Designing a minibinder against a variant SH3 domain-containing protein

How can a binder cover exposed hydrophobic side chains while accommodating the charges around them? That was the problem posed by this site on a variant SH3 domain-containing protein from Bacillales, where isoleucines lay among lysines and glutamates. All structures and binding outcomes described here were computed predictions, not measurements.

Target sequence: MKQYKVIHPHKSNYPDPIVLAKGDIVHYGEEDTEFPNWIFCESIKSKKRGWVPKQILSTPNEELIAKVKEDYAAYELNVTPGMIVLKEFELNEWSLVHTTEGEKGWVPNKVITPLKQ

Starting binder: RRLSRRQARRLRRIFLEFLERFRGDDEAYSDVSSLALDLYDAVLRGGVSDERSARAFLARSPENAAVFEKYDRQFSSFIALFLAAASSSSDSQ

This is the structural model for those sequences.
């Protein structure tokens, strides 16, 4: 994993976010206007809600029901400028990152920049 | 072939109630959810309209047939409710 430096603060708005397993069923909601390809979903099983990458959702039917194709957790990481994080991967203008202490979560790509190694 | 808005809402309720029967049994829920959604989608689009075609749809692959056989009673009940909802609402209301 490559090292990135936090250059802008980011704080999570979702203290109890949606967590999904492959095969879970969701209500397929609205697409985010700021970050394309993020869909606001509600888990049928857990009733939790949150933003889910479009790529891990089946095409919704006429009643806005879709299947989850991969395990996913919508946890966002709280970060402050100067922190070093390790990027696992990026999707839809967000990155799944780890702190050096092992905390894991999503941050917008715009709050991090690569460190040269 | 298109269903009325009322038929579509009733099918949605039946589908959600089917999944609810497996709440607390994560293995069964994981086994049935994809196949149940596929049948639900097929009925919504009008591609499946009777019991024979619904059973053929569920048995289209060895993997699907195995899930259908394992949960035969539950899927048979689901098919019956689905087809009744898709058929009676279009005629009576």
């Amino acid at each position: 994993m490559k090292q990135y430096k936090v250059i802008h603060p980011h704080k999570s708005n979702y203290p109890d976010p949606i967590v999904l397993a492959k095969g879970d069923i969701v209500h397929y909601g609205e697409e985010d206007t700021e970050f394309p390809n993020w869909i606001f979903c509600e888990s049928i099983k857990s009733k939790k809600r949150g933003w889910v990458p479009k790529q891990i959702l089946s095409t919704p039917n006429e009643e806005l029901i879709a299947k989850v194709k991969e395990d996913y957790a919508a946890y966002e990481l709280n970060v402050t400028p100067g922190m070093i994080v390790l990027k696992e991967f990026e999707l839809n203008e967000w990155s799944l990152v780890h702190t050096t202490e092992g905390e894991k979560g999503w941050v917008p790509n715009k709050v991090i920049t690569p460190l040269k190694q | 072939r298109r269903l009325s808005r009322r038929q579509a809402r009733r099918l949605r309720r039946i589908f959600l109630e089917f999944l609810e029967r497996f709440r607390g049994d994560d293995e069964a829920y994981s086994d049935v959810s994809s196949l149940a959604l596929d049948l639900y989608d097929a009925v919504l689009r009008g591609g499946v309209s009777d019991e024979r075609s619904a059973r053929a749809f569920l048995a289209r692959s060895p993997e699907n047939a195995a899930v259908f056989e394992k949960y035969d009673r539950q899927f048979s009940s689901f098919i019956a409710l689905f087809l009744a909802a898709a058929s009676s609402s279009s005629d009576s209301q």

The target's strands presented I25, I65, A66 and K67, and its loops supplied I44, K45, N61, E62 and E63. The binder's first helix laid F15, L16 and L19 against the isoleucines, while its second contributed S33, S34, L37, Y40, D41 and L44. Each mutant was made from, and compared with, the best design so far, called the incumbent.

1. Swapped into the starting design, L19K and S33T greatly impaired predicted binding. Binder L19 had rested against target I25, as had binder S33, which also hydrogen-bonded to the backbone of target G23. The mutant could not be placed reliably. A charge beside isoleucine or a branched residue in the helix may have been responsible.

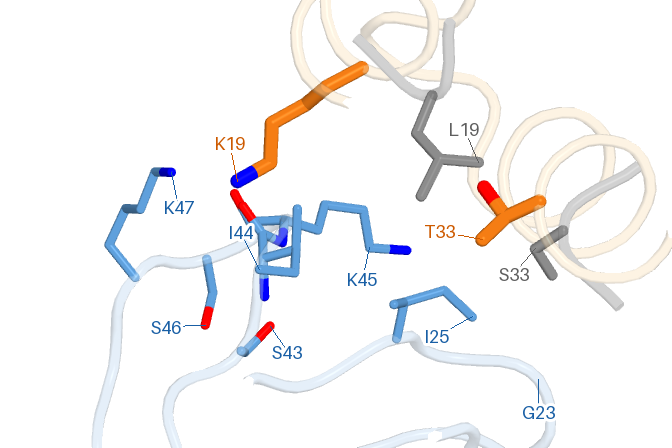
S33T and L19K laid onto the earlier pose near target G23, I25 and K45, with old side chains gray, new ones orange and target residues blue. Here and below, any dashes link polar atoms that lie close in one sampled model; the text goes by what most predictions agree on, which may be fewer bonds.

2. With R9L and L19A, predicted binding went down sharply. In the first helix, R9 had only grazed target E63, whereas L19 had covered target I25. No dependable complex emerged. Shortening the leucine seemed the likelier cause, although neither change was tested alone.

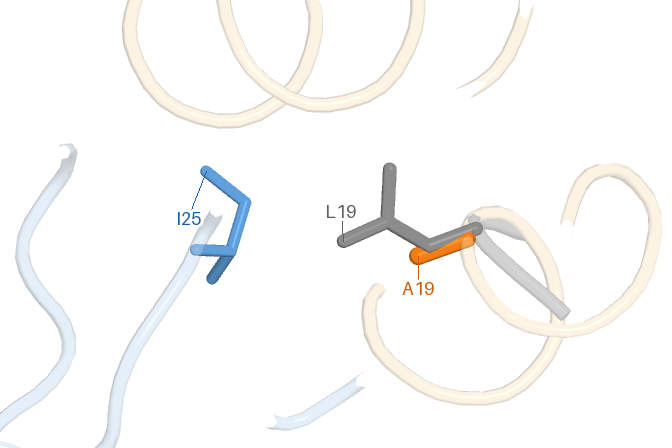
L19A beside target I25.

3. The changes were L19F, L37V and L44A, and the predicted hold was far looser. Binder L37 had spanned target I25, I65, A66 and K67, while binder L19 and L44 had met target I25 and N61, respectively. The mutant's position was uncertain. All three replacements were nonpolar, suggesting that shape mattered as well as hydrophobicity.

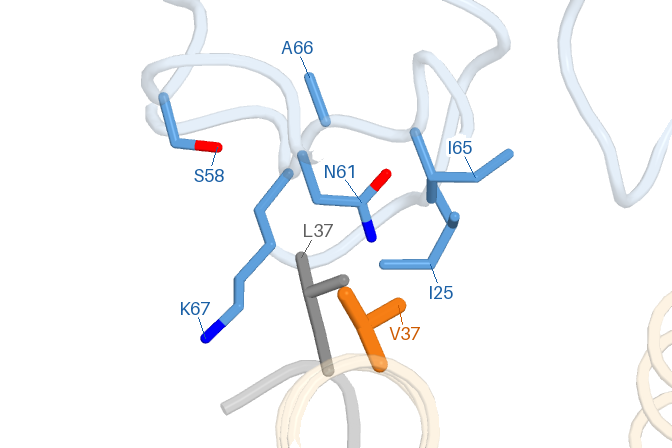
L37V among target I25, I65, A66 and K67.

4. Introducing L19M and L44H impaired predicted binding. The flexible methionine did not maintain leucine's contact with target I25, and the histidine met target E62 instead of N61. Binder R23 gained a hydrogen bond to the backbone of target K45, apparently too little compensation. The starting design remained the incumbent.

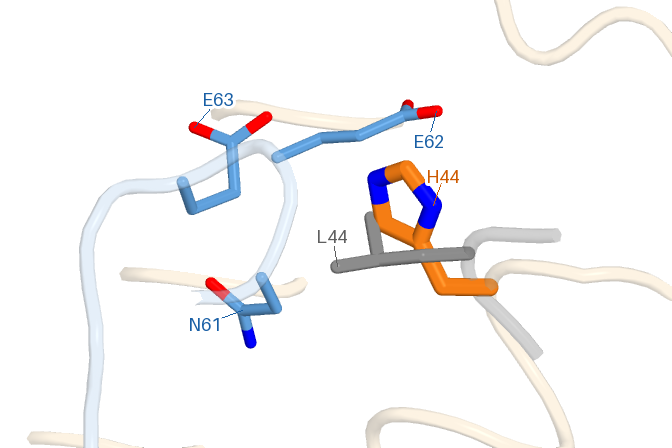
L44H near target N61, E62 and E63.

5. With G24D and A59E, predicted binding went up. Neither binder position, one in a loop and the other in the third helix, touched the target consistently before or after, so contacts did not explain the gain. An effect on loop flexibility or overall charge was possible. Both changes were carried forward.

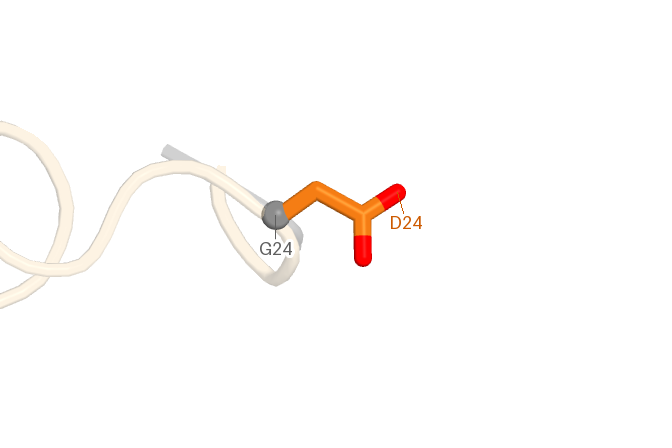
The binder's G24D change, with no target residue near enough to be drawn.

6. The changes Y29H and Y40K left the predicted hold neither tighter nor looser. Histidine preserved the second helix's contact with target K45, and lysine turned a packing contact with target E63 into a salt bridge. Binder S30 gained hydrogen bonds to target D24 and K45, but the first helix lost contacts with target I25, I44 and I65. Polar gains may have offset hydrophobic losses, and the incumbent stayed.

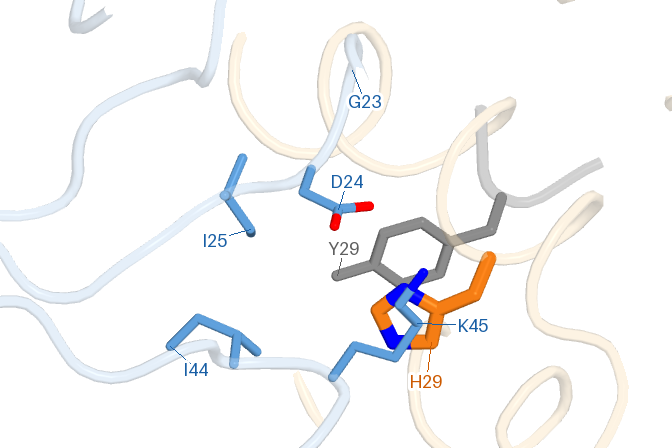
Y29H near target D24, I25, I44 and K45.

7. Placed in the incumbent, S33G and Y40R severely impaired predicted binding. They removed the serine that hydrogen-bonded to target G23 and the ring that lay against target E63, and no trustworthy arrangement was found. Since a positive residue had been tolerated at binder position 40, suspicion fell on glycine, which tends to destabilize helices.

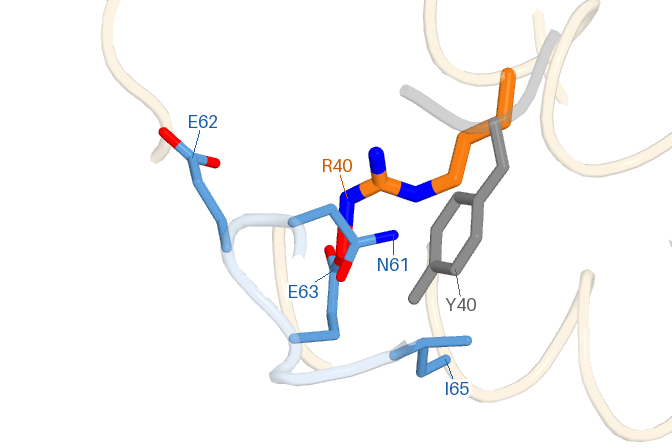
Y40R near target N61, E62, E63 and I65.

8. With D26L and L37F, predicted binding stayed about level. Phenylalanine reached the same target residues as leucine had, I25, I65, A66 and K67, while the loop change gave up a salt bridge to target K45. Nearby, binder R12 replaced F15 against target I65. Either both changes were neutral or their effects cancelled, and the mutant was set aside.

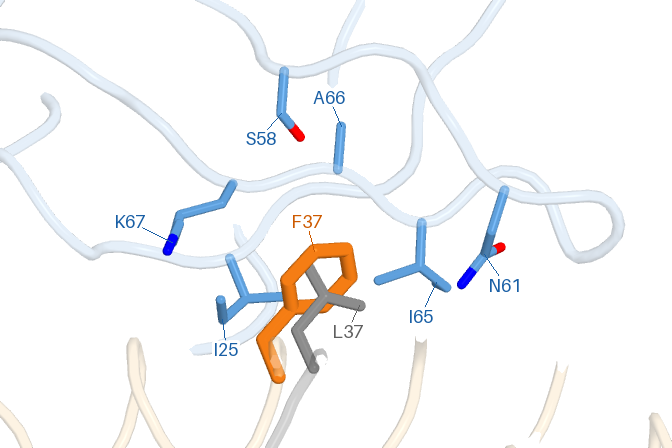
L37F among target I25, I65, A66 and K67.

9. The binder changes were A8I, R55A and E63S, and the expected hold was much the same. Isoleucine made fuller contact with target E63 than alanine had, though it offered the carboxylate no charged partner. The other positions, in the third and fourth helices, stayed out of the interface. None of these changes was kept.

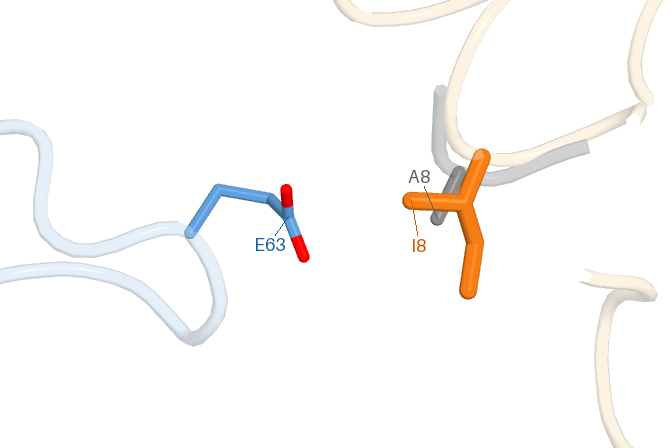
A8I beside target E63.

10. Swapped into the incumbent, R12N and L37S greatly weakened predicted binding. Binder R12 had formed a salt bridge with target E63, and binder L37 had covered the patch around target I25 and I65. The new contacts could not be assigned, but a small polar serine would plausibly have left that patch poorly buried.

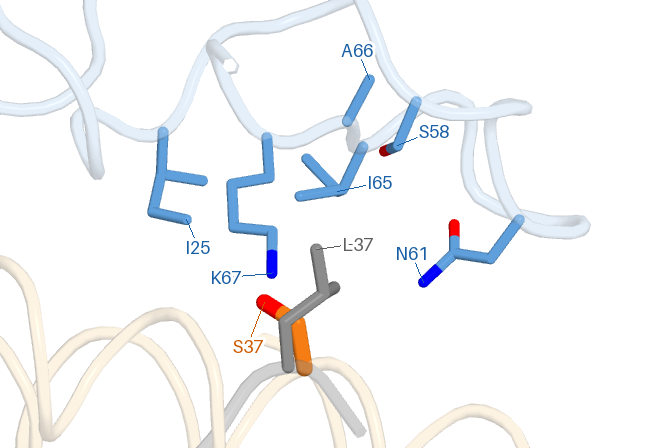
L37S laid onto the earlier pose among target I25, I65, A66 and K67.

11. With R13E and R73S, predicted binding stayed put. These positions in the first and fourth helices made no lasting target contact in either form. Making the binder more negative therefore seemed insufficient in itself, and the incumbent stood.

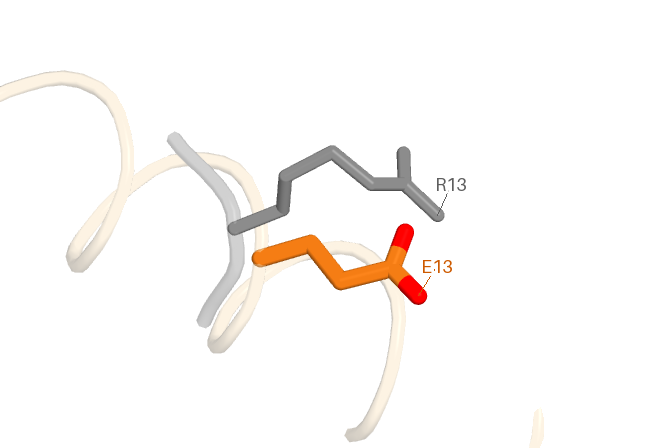
R13E, with no target residue near enough to be drawn.

12. The changes were A8V and Y29V, and the modelled hold was far looser. Binder A8 had skimmed target E63, and binder Y29 had leaned on target K45. The mutant had no well-defined placement. Because position 8 had accepted isoleucine, the likelier problem was trading the ring at 29 for a short, beta-branched side chain.

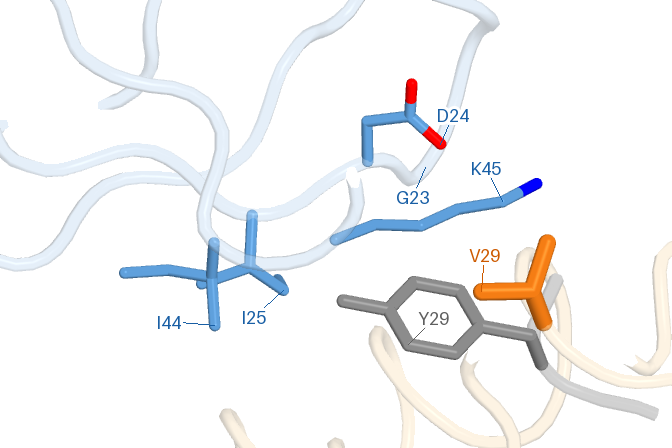
Y29V near target D24, I25, I44 and K45.

13. Introducing L16M, Y40T and L44P impaired predicted binding. Methionine still met target I44, threonine left target E63 to hydrogen-bond with N61, and proline lay against target E62. Binder L3 and L11 gained contacts on that acidic loop, but binder L19 and S33 lost target I25, and the hydrogen bond to target G23 disappeared. Proline may have distorted the second helix and shifted the binder.

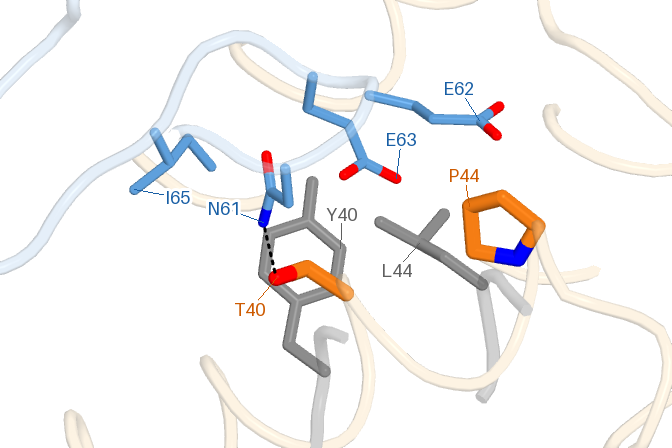
Y40T and L44P near target N61, E62, E63 and I65.

14. With Y29T and D41Y, predicted binding fell steeply. The ring against target K45 and the aspartate that hydrogen-bonded to target N61 were both replaced, leaving no credible bound model. The result echoed that of valine at binder position 29, although a bulky tyrosine at 41 could also have interfered. The incumbent was still mutant 5.

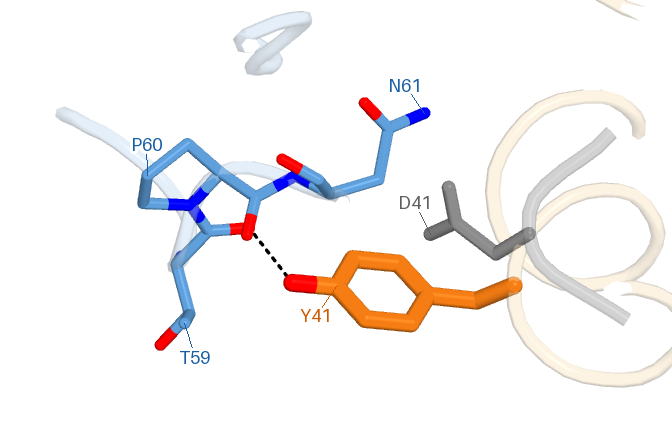
D41Y near target T59, P60 and N61.

15. The changes were S33A and L37F, and the predicted hold was tighter. Alanine gave up the hydrogen bond to target G23 and only brushed G23 and I25, while phenylalanine covered target I25, I65, A66 and K67. As in mutant 8, binder R12 replaced F15 against target I65, but this time binder D26 was retained. The larger ring may have buried the patch better, and alanine may have steadied the helix. Both changes were carried forward.

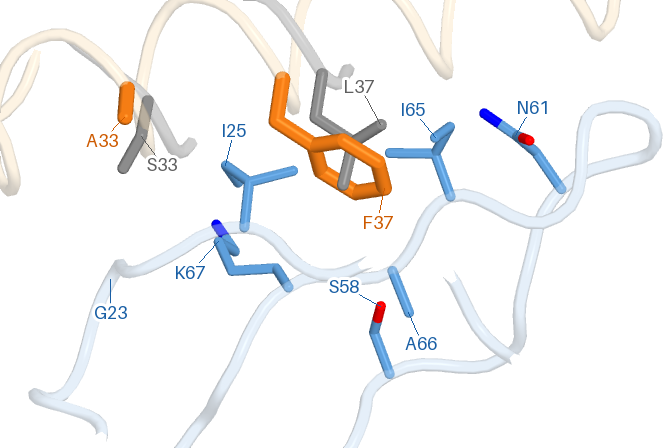
L37F and S33A near target G23, I25, I65, A66 and K67.

16. Swapped into the incumbent, A8R, R12A and N64S boosted predicted binding. Binder R8 kept alanine's contact with target E63 and added a salt bridge to E62. Binder A12 still touched target E63 but lacked arginine's salt bridge and its contact with target I65, which binder F15 and L16 now reached. Position 64, in the fourth helix, stayed outside the interface. Relocating the arginine may have made room for hydrophobic packing while preserving a charge pair. All three changes were kept.

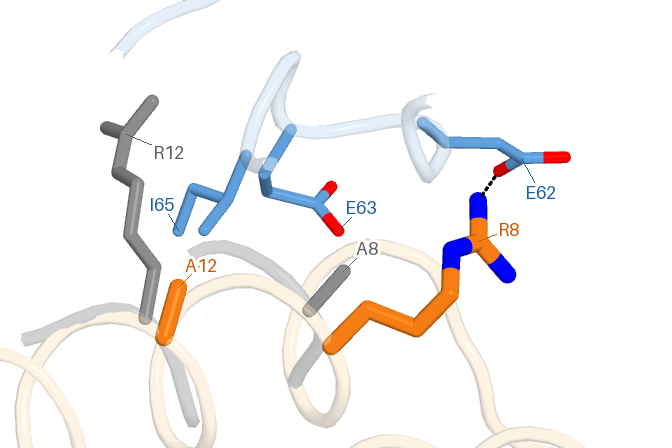
A8R and R12A near target E62, E63 and I65.

The best design was mutant 16, predicted to bind far better than the start. It carried A8R, R12A, G24D, S33A, L37F, A59E and N64S.

Final binder: RRLSRRQRRRLARIFLEFLERFRDDDEAYSDVASLAFDLYDAVLRGGVSDERSARAFLERSPESAAVFEKYDRQFSSFIALFLAAASSSSDSQ

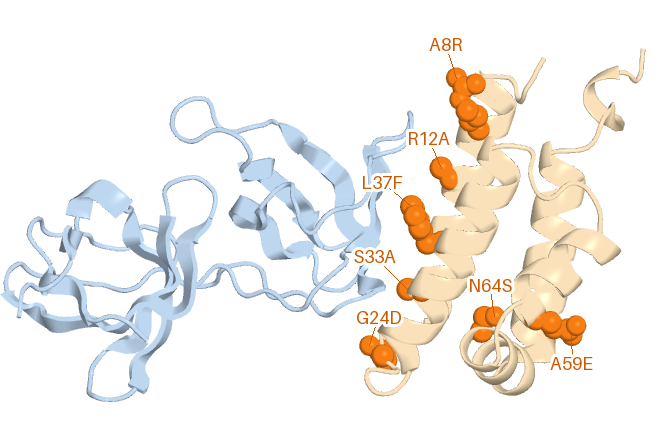
The final complex, with the target pale blue, the binder pale orange and side chains that differ from the start as orange spheres.

The predictions favored a hydrophobic centre, with binder F15, L16, L19 and F37 covering target I25, I44 and I65. Position 37 suited a large nonpolar side chain, leucine or phenylalanine, and every mutant that replaced binder L19 or L44 fared worse. Alanine served at position 33, so the serine's hydrogen bond appeared dispensable.

Around that centre, the favored design matched the target's charges: binder R8 paired with target E62, binder D26 with target K45, and binder D38 with target K67. Binder S34 and Y40 hydrogen-bonded to target K67 and N61, respectively. A ring at binder position 29, tyrosine or histidine, suited target K45, and alanine sufficed at 12 when arginine occupied 8.

The predictions disfavored mutants with valine or serine at binder position 37, beta-branched residues at 29, tyrosine at 41, or glycine or proline in the second helix. Because every change came with others, these preferences remained inferences from combinations.